User: A glutamine on one of the target's strands sits among tyrosines from both chains of an antibody Fv. The target is an LPS-assembly lipoprotein from Phyllobacteriaceae.

Target sequence: MTGSVNDNIRSKLASISINQPGDRVTQEVRNNLIFLFGGGAGEPTSPVYSLQLGISSRDLSLLLVQNATNDKSGQPTAGSMRMTGNYTLTRLSDGKVVGNGTRIVTADYDAPRQRYAVLRAQRDANIRAAREVAEAINLSIAQDLSKL

Starting antibody: VH: DVQLQESGPSLVKPSQTLSLTCSVTGDSDRSGYYSWIRKFPGNRLEYMGYVNSTGFTSYNPSLKSRISITRDTSKNQYYLDLNSVTTEDTATYYCANTVLGYWGQGTLVTVSA VL: DIVLTQSPATLSVTPGNSVSLSCRASQSISIYFHWYQQKSHESPRLLIKFGSYSSSGIPSRFSGSGSGTDFTLSINSVETEDFGMYFCQQSYNNPYTFGGGTKLEIK

The two are predicted to dock like this:
Amino acid sequence: MTGSVNDNIRSKLASISINQPGDRVTQEVRNNLIFLFGGGAGEPTSPVYSLQLGISSRDLSLLLVQNATNDKSGQPTAGSMRMTGNYTLTRLSDGKVVGNGTRIVTADYDAPRQRYAVLRAQRDANIRAAREVAEAINLSIAQDLSKL
Amino acid sequence: DVQLQESGPSLVKPSQTLSLTCSVTGDSDRSGYYSWIRKFPGNRLEYMGYVNSTGFTSYNPSLKSRISITRDTSKNQYYLDLNSVTTEDTATYYCANTVLGYWGQGTLVTVSA
Amino acid sequence: DIVLTQSPATLSVTPGNSVSLSCRASQSISIYFHWYQQKSHESPRLLIKFGSYSSSGIPSRFSGSGSGTDFTLSINSVETEDFGMYFCQQSYNNPYTFGGGTKLEIK
Repeated sequence: MTGSVNDNIRSKLASISINQPGDRVTQEVRNNLIFLFGGGAGEPTSPVYSLQLGISSRDLSLLLVQNATNDKSGQPTAGSMRMTGNYTLTRLSDGKVVGNGTRIVTADYDAPRQRYAVLRAQRDANIRAAREVAEAINLSIAQDLSKL
Repeated sequence: DVQLQESGPSLVKPSQTLSLTCSVTGDSDRSGYYSWIRKFPGNRLEYMGYVNSTGFTSYNPSLKSRISITRDTSKNQYYLDLNSVTTEDTATYYCANTVLGYWGQGTLVTVSA
Repeated sequence: DIVLTQSPATLSVTPGNSVSLSCRASQSISIYFHWYQQKSHESPRLLIKFGSYSSSGIPSRFSGSGSGTDFTLSINSVETEDFGMYFCQQSYNNPYTFGGGTKLEIK
């Protein structure tokens, strides 16, 4: 029933504003972080911190071997989507960088023989990777804020 | 205090690459972003892009096919390369740091045949 | 691209009087809004960041207000060194953009 360090960190997380990204992958990470920071309360009305994201995604598949059940039978094609999340957390009042870092996650996918299905699998992997990188960034920011 | 200074050629011919250097002193934590901004004749400012402390870059989409921003952390220098310039790239070029709080003095680059 | 429209284009003022400069964004940009001053032959100087936070070393006669789409820079008791160009800038969405400027000149 008493206040705690966790309540203080939650209050600080809820005071983080994130600017609008220009691409879909970054938007997905942003949406996950807004939920993690505010717990469904949405974006802050009086932010204390600003977060700037730099998200990139790369398919690490060296060679995709299409799964062929007939003439080119082989193992199902698999791929890995690597997502790198950069963040910079700035205090609005003085412009000081209070935390920054890079987090890297990988999401695996099955690459079926149909090209459209491969594109959907890659997109689904990006969505899973975005959730994971958002969770990793949230933990890193909680650590950064705890040092204040 | 952080100090920034641009250097490079003042005259570049069309179709060549414009290359500028931003030299930084006094930024001991190097945790912020370094940006390139240019001012055209007629007082129009254009944000070109940035590089952050981990090497991540973000570019103005209108320049994305032609621009490269890089860094050398050992020299505390930041570089702008703009390929395939035309006379429309004539401007004063600035580098700036973190929320654009520290600006270099600017360098005028003229693109002329 | 987010367009920032500054008004007026030119503002004439007698030193000692107070003025307000306006900047309107074409869409909400939350608090990702900044004011710069640029005097002749000088680099831009950050005055106000994130709508209302004064930059280090900026005289208290400069203040910023607004959020969302409408932003104001107020200068109480204009001094002779305040004449020059004023630009607004958004850092909400790439590309970051600047306003066209307001020239503050002696009346």

How should I read the site?

Model: That glutamine is target Q52, on a surface of strands flanked by loops. Each chain is numbered sequentially. Antibody residues are marked heavy or light, and all others belong to the target. The structures and binding effects are model predictions, so experiments might disagree.

User: Judge heavy Y50W/T54P: does binding drop?

Model: No, predicted binding climbs, and this candidate becomes the working design. In CDR-H2, heavy W50 packs against Q52 where tyrosine made a hydrogen bond, and heavy P54 likewise trades a hydrogen bond to N86 for packing. Heavy F56 also reaches I55, while light N93 meets Q20 and light Y96 bonds to N19. A closer overall fit may outweigh the lost bonds, though neither substitution can be credited alone.

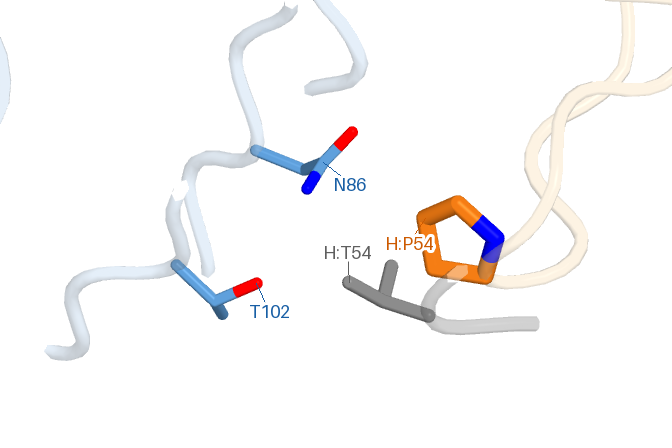
Heavy T54P near target N86 and T102, with the old side chain gray, the new one orange and target residues blue. Here and below, any dashes link polar atoms that lie close in one sampled model; the description keeps to bonds found in a majority of the models.

User: Would you expect heavy Y33F with light F50I to destabilise the complex?

Model: Yes, it is predicted to be far less stable, with no reliable binding arrangement. In the working design, heavy Y33 of CDR-H1 lies against Q52 and light F50 of CDR-L2 against L92. The missing hydroxyl could matter, as could replacing a flat ring with a branched side chain.

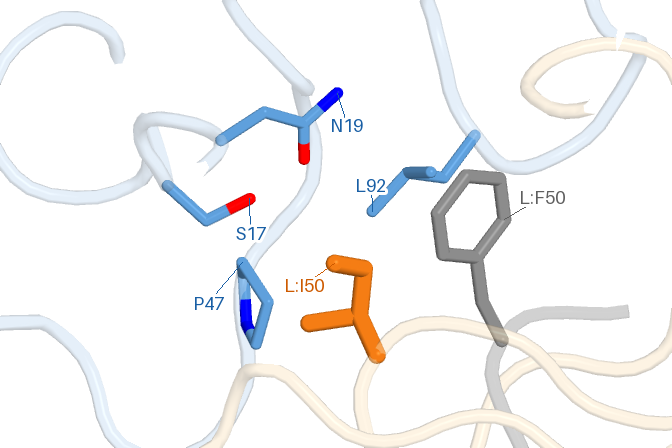
Light F50I with target S17, N19, P47 and L92.

User: Is heavy N52H/L100N likely to hurt the interaction?

Model: Yes, it is predicted to hurt badly, and the antibody cannot be placed with confidence. Heavy N52 normally hydrogen-bonds to N86, and heavy L100 of CDR-H3 rests on G95. Histidine may not reproduce that bond, and polar asparagine may be a poor cover for the exposed backbone at a glycine.

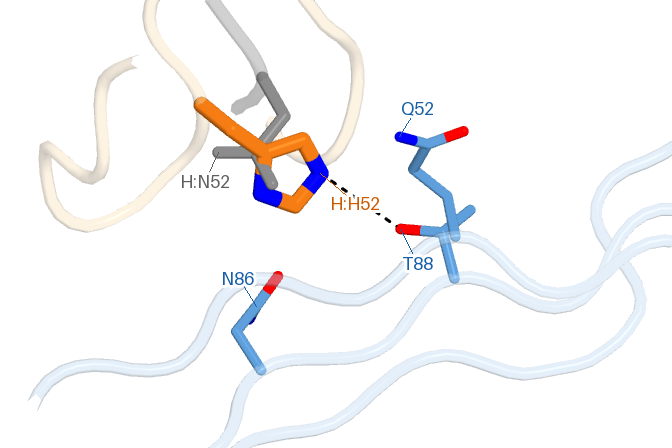
Heavy N52H with target Q52, N86 and T88.

User: What is your verdict on light Y92N: a help, a hindrance or neither?

Model: A predicted help, and it joins the working design. This CDR-L3 position keeps its backbone-to-backbone hydrogen bond with Q20 but gives up the ring's packing on N19 and Q20. A small amide may suit this polar loop, but the contacts alone don't explain the gain.

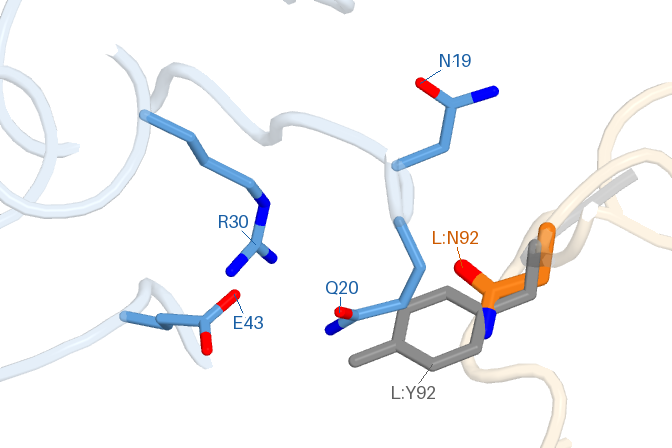
Light Y92N with target N19, Q20, R30 and E43.

User: If heavy L100F and light Y53Q went in, would the complex be more or less stable?

Model: Much less stable in the prediction, which yields no trustworthy pose. Heavy L100 covers G95, and light Y53 of CDR-L2 lies over L92 and S93 of the same target loop. Phenylalanine might crowd that loop, while glutamine lacks tyrosine's broad packing face.

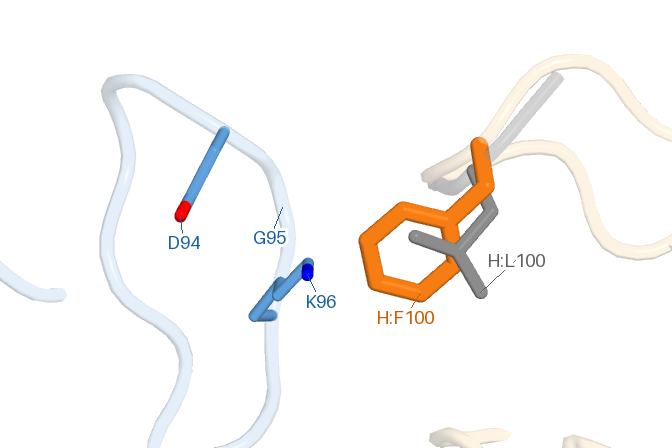
Heavy L100F, overlaid on the working design's pose, with target D94, G95 and K96.

User: Judge heavy S31R with light Y53I: does binding drop?

Model: Yes, predicted binding drops sharply. Heavy S31 of CDR-H1 packs on V97 and hydrogen-bonds to T88 through its backbone, whereas arginine only grazes N100. Light I53 still meets L92 and S93, but heavy V99 leaves G95 and light framework residue K49 leaves D94. That suggests a loosened hold on the loop, perhaps because arginine is too long for serine's place.

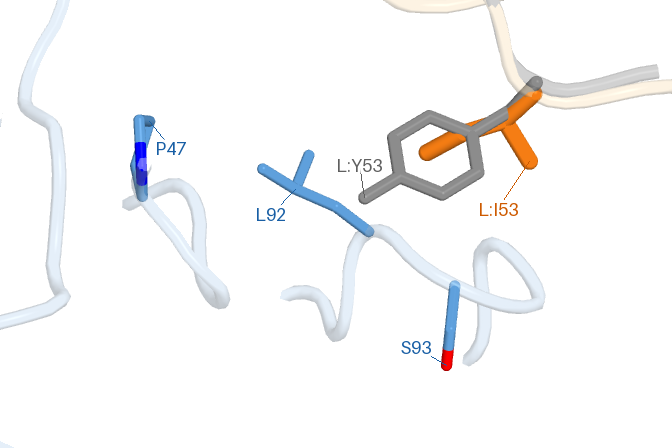
Light Y53I with target P47, L92 and S93.

User: Would you expect light Y32G/S91E to destabilise the complex?

Model: Yes, severely, according to the model, which finds no convincing pose. Light Y32 of CDR-L1 packs along S17, I18 and N19, hydrogen-bonding to their backbone and to the S17 and S50 side chains. Glycine removes the ring and hydroxyl that make this possible. Glutamate also adds bulk and charge where the backbone of light S91 bonds to N19.

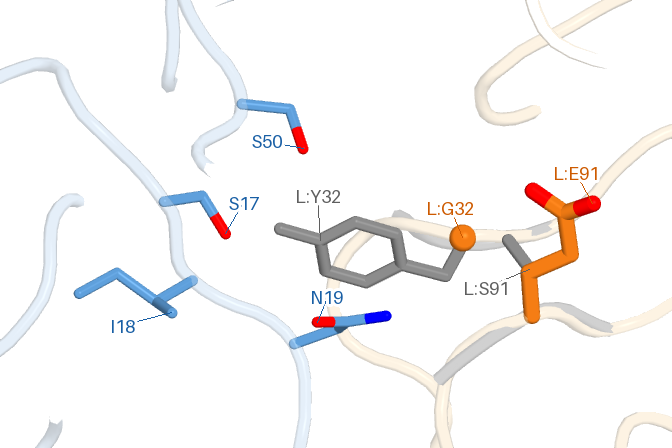
Light Y32G/S91E, overlaid on the working design's pose, with target S17, I18, N19 and S50.

User: Is heavy P54R likely to hurt the interaction?

Model: No, the predicted interaction stays about the same, so proline remains. Arginine keeps the packing on N86, extends to G101 and hydrogen-bonds to N100. Light N92 takes over from light N93 in packing on Q20, and light Y96 bonds to Q52. The cost of ordering a long, flexible side chain may cancel these gains.

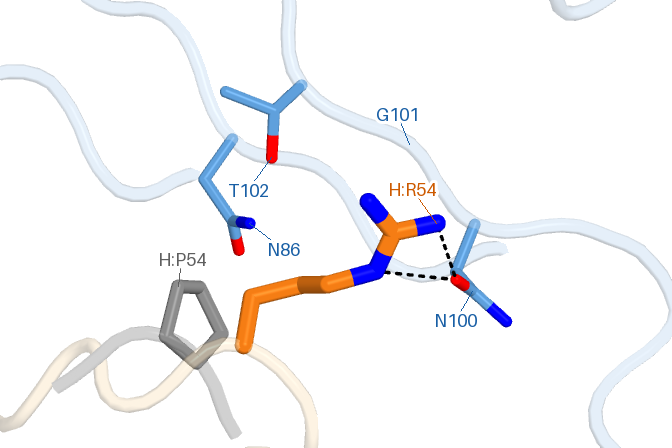
Heavy P54R with target N86, N100, G101 and T102.

User: Is light I31N/N92Y a help, a hindrance or neither?

Model: A major predicted hindrance, leaving the binding arrangement uncertain. Light I31 of CDR-L1 sits against P47 and L92, a nonpolar patch that offers asparagine little. Light N92Y reverses an earlier gain at the position bonded to Q20. Earlier designs docked with that tyrosine, so suspicion leans toward light I31N, though it isn't isolated.

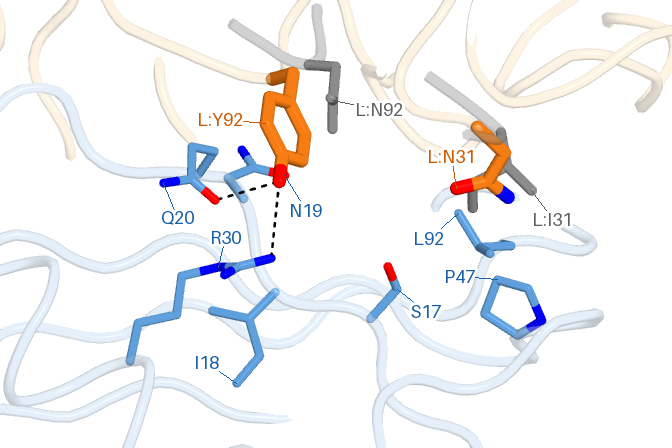
Light I31N/N92Y with target S17, I18, N19, Q20, R30, P47 and L92.

User: With light Y32A/F50K, would the complex be more or less stable?

Model: Far less stable, the model predicts, and no dependable pose emerges. Alanine cannot supply light Y32's hydrogen bonds or its packing along S17 to N19. Lysine brings a charge where light F50 covers the nonpolar L92. Either change could account for the loss.

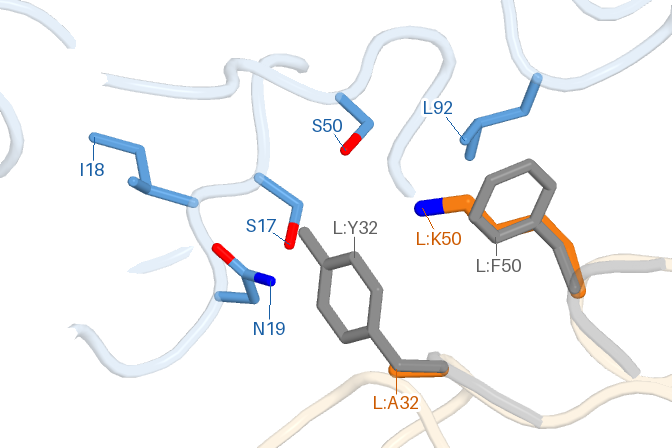
Light Y32A/F50K, overlaid on the working design's pose, with target S17, I18, N19, S50 and L92.

User: Judge heavy N52G/F56L: does binding drop?

Model: Yes, computed binding falls steeply. Heavy G52 loses the bond to N86 and makes no lasting contact. Heavy F56 spans G54, I55, T84 and N86, but leucine reaches only G54 and N86. Heavy W50 also leaves Q52, and heavy V99 and L100 leave G95. Shrinking both CDR-H2 side chains seems to unseat the heavy chain more widely.

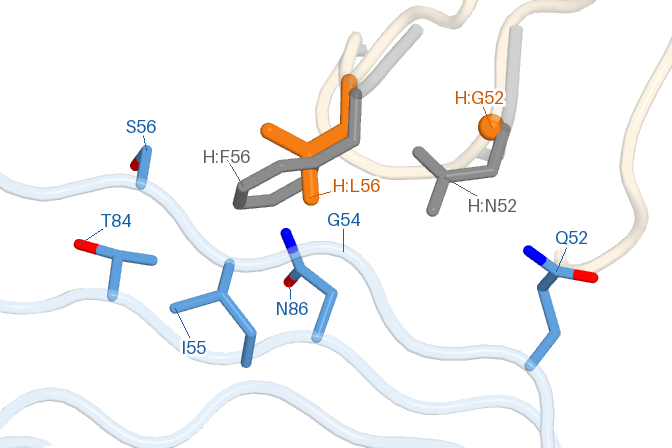
Heavy N52G/F56L with target Q52, G54, I55, T84 and N86.

User: Would you expect heavy P54T with light I31H to destabilise the complex?

Model: Yes, it is predicted to be less stable. Heavy T54 hydrogen-bonds to N86 in place of proline's packing. Light H31 keeps P47 and bonds to S17 but loses L92, while light N92 gains packing on Q20. The new polar contacts may not repay the lost hydrophobic one.

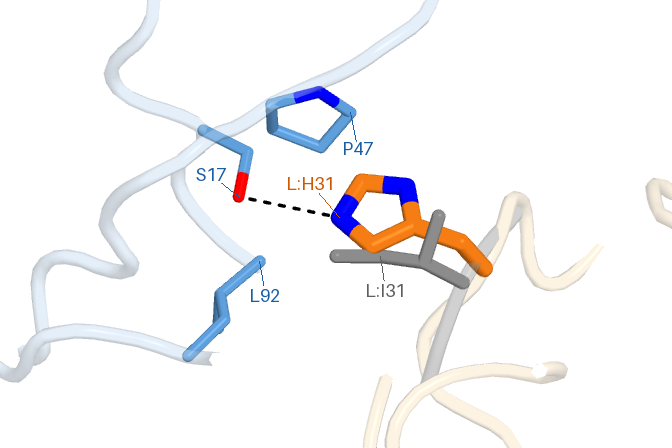
Light I31H with target S17, P47 and L92.

User: Is heavy L100V with light N92R likely to hurt the interaction?

Model: Yes, the predicted harm is large, with no credible docking. Valine is shorter than heavy L100 and may fall short of G95. Arginine puts a long, charged side chain where light N92 pairs its backbone with Q20, and might disturb that pairing. Their effects can't be separated.

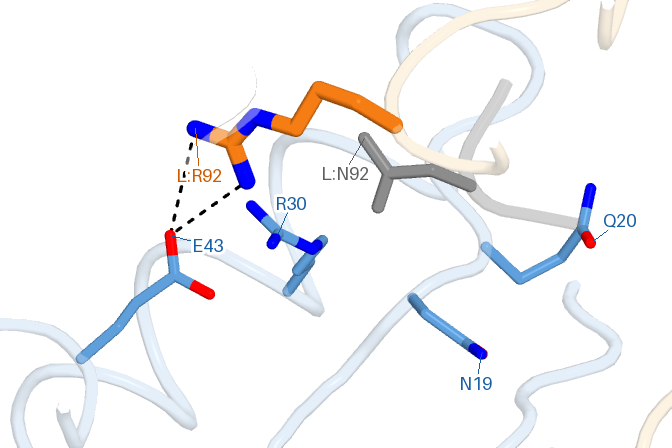
Light N92R with target N19, Q20, R30 and E43.

User: What is your verdict on heavy P54T/F56Y?

Model: Neither help nor hindrance in the prediction, so the working design stands. Heavy T54 only brushes N86 and T102, and heavy Y56 keeps G54 and N86 but loses I55 and T84. Light N92 adds a bond to the Q20 backbone, and light Y96 switches its bond from N19 to Q52. Gains and losses appear to balance.

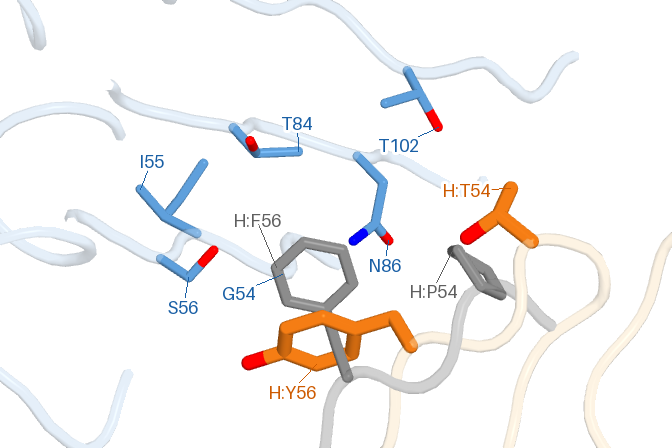
Heavy P54T/F56Y with target G54, I55, T84, N86 and T102.

User: If heavy N52M/P54T went in, would the complex be more or less stable?

Model: More stable, as modelled, and this becomes the working design. Heavy M52 replaces a hydrogen bond to N86 with packing across Q52, L53, G54, N86 and Y87, while heavy T54 both bonds to and packs on N86. Light K49 gains a bond to the S93 backbone, light Y96 bonds to Q52, and light F50 reaches S50. Flexible methionine plausibly fills the space over the strands beside G54, though it is never tried alone.

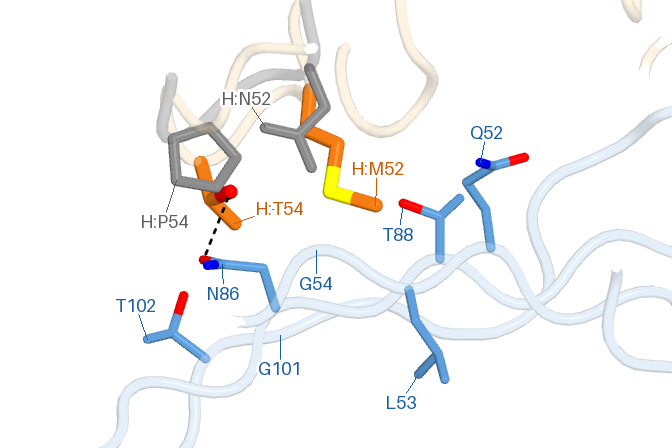
Heavy N52M/P54T with target Q52, L53, G54 and N86.

User: Judge heavy L100G with light F50M: does binding drop?

Model: Yes, predicted binding drops. Heavy G100 loses G95, and light M50 keeps L92 but not S50. Light I31 slips off L92, light Y32 loses its bond to S50, and light K49 loses its bond to the S93 backbone. Heavy V99 now meets T90 and light Y53 bonds to the P47 backbone, but these apparently don't make up for the lost packing.

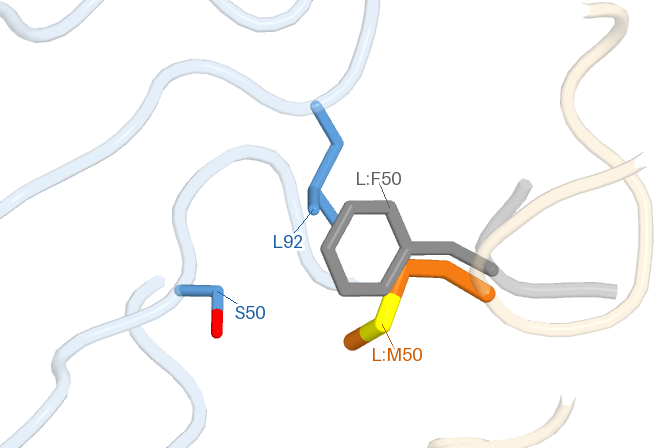
Light F50M with target S50 and L92.

User: Which design comes out best overall?

Model: The one carrying heavy Y50W/N52M and light Y92N, with heavy position 54 back at its original threonine. Its interface is modelled confidently, and its predicted binding is far better than the start's.

Final sequence: VH: DVQLQESGPSLVKPSQTLSLTCSVTGDSDRSGYYSWIRKFPGNRLEYMGWVMSTGFTSYNPSLKSRISITRDTSKNQYYLDLNSVTTEDTATYYCANTVLGYWGQGTLVTVSA VL: DIVLTQSPATLSVTPGNSVSLSCRASQSISIYFHWYQQKSHESPRLLIKFGSYSSSGIPSRFSGSGSGTDFTLSINSVETEDFGMYFCQQSNNNPYTFGGGTKLEIK

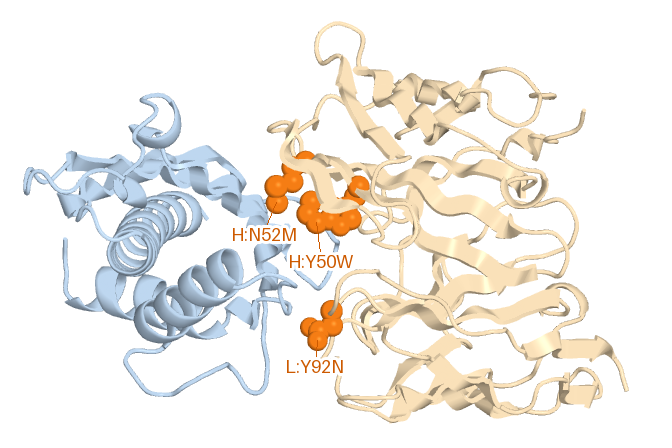
The whole final complex, with the target pale blue, the antibody pale orange and side chains that differ from the start as orange spheres.

User: What does this target want from a binder?

Model: On the strands around Q52, G54 and N86, the predictions favor broad packing: tryptophan at heavy 50, methionine at heavy 52 and an aromatic ring at heavy 56, with heavy Y33 beside Q52. Heavy 54 is tolerant, accepting threonine, proline or arginine.

Along S17 to Q20, they favor hydrogen bonds, many involving backbone, from light Y32, S91 and Y96 and from asparagine rather than tyrosine at light 92. Around P47 and the loop from L92 to V97, they favor nonpolar or aromatic cover from light I31, F50 and Y53 and heavy V99 and L100, with a small serine at heavy 31.

They argue against stripping light Y32, putting polar or charged groups against L92, replacing heavy L100, or shrinking heavy 52 and 56 together. Those warnings all come from paired substitutions, so the blame on any single position remains an inference.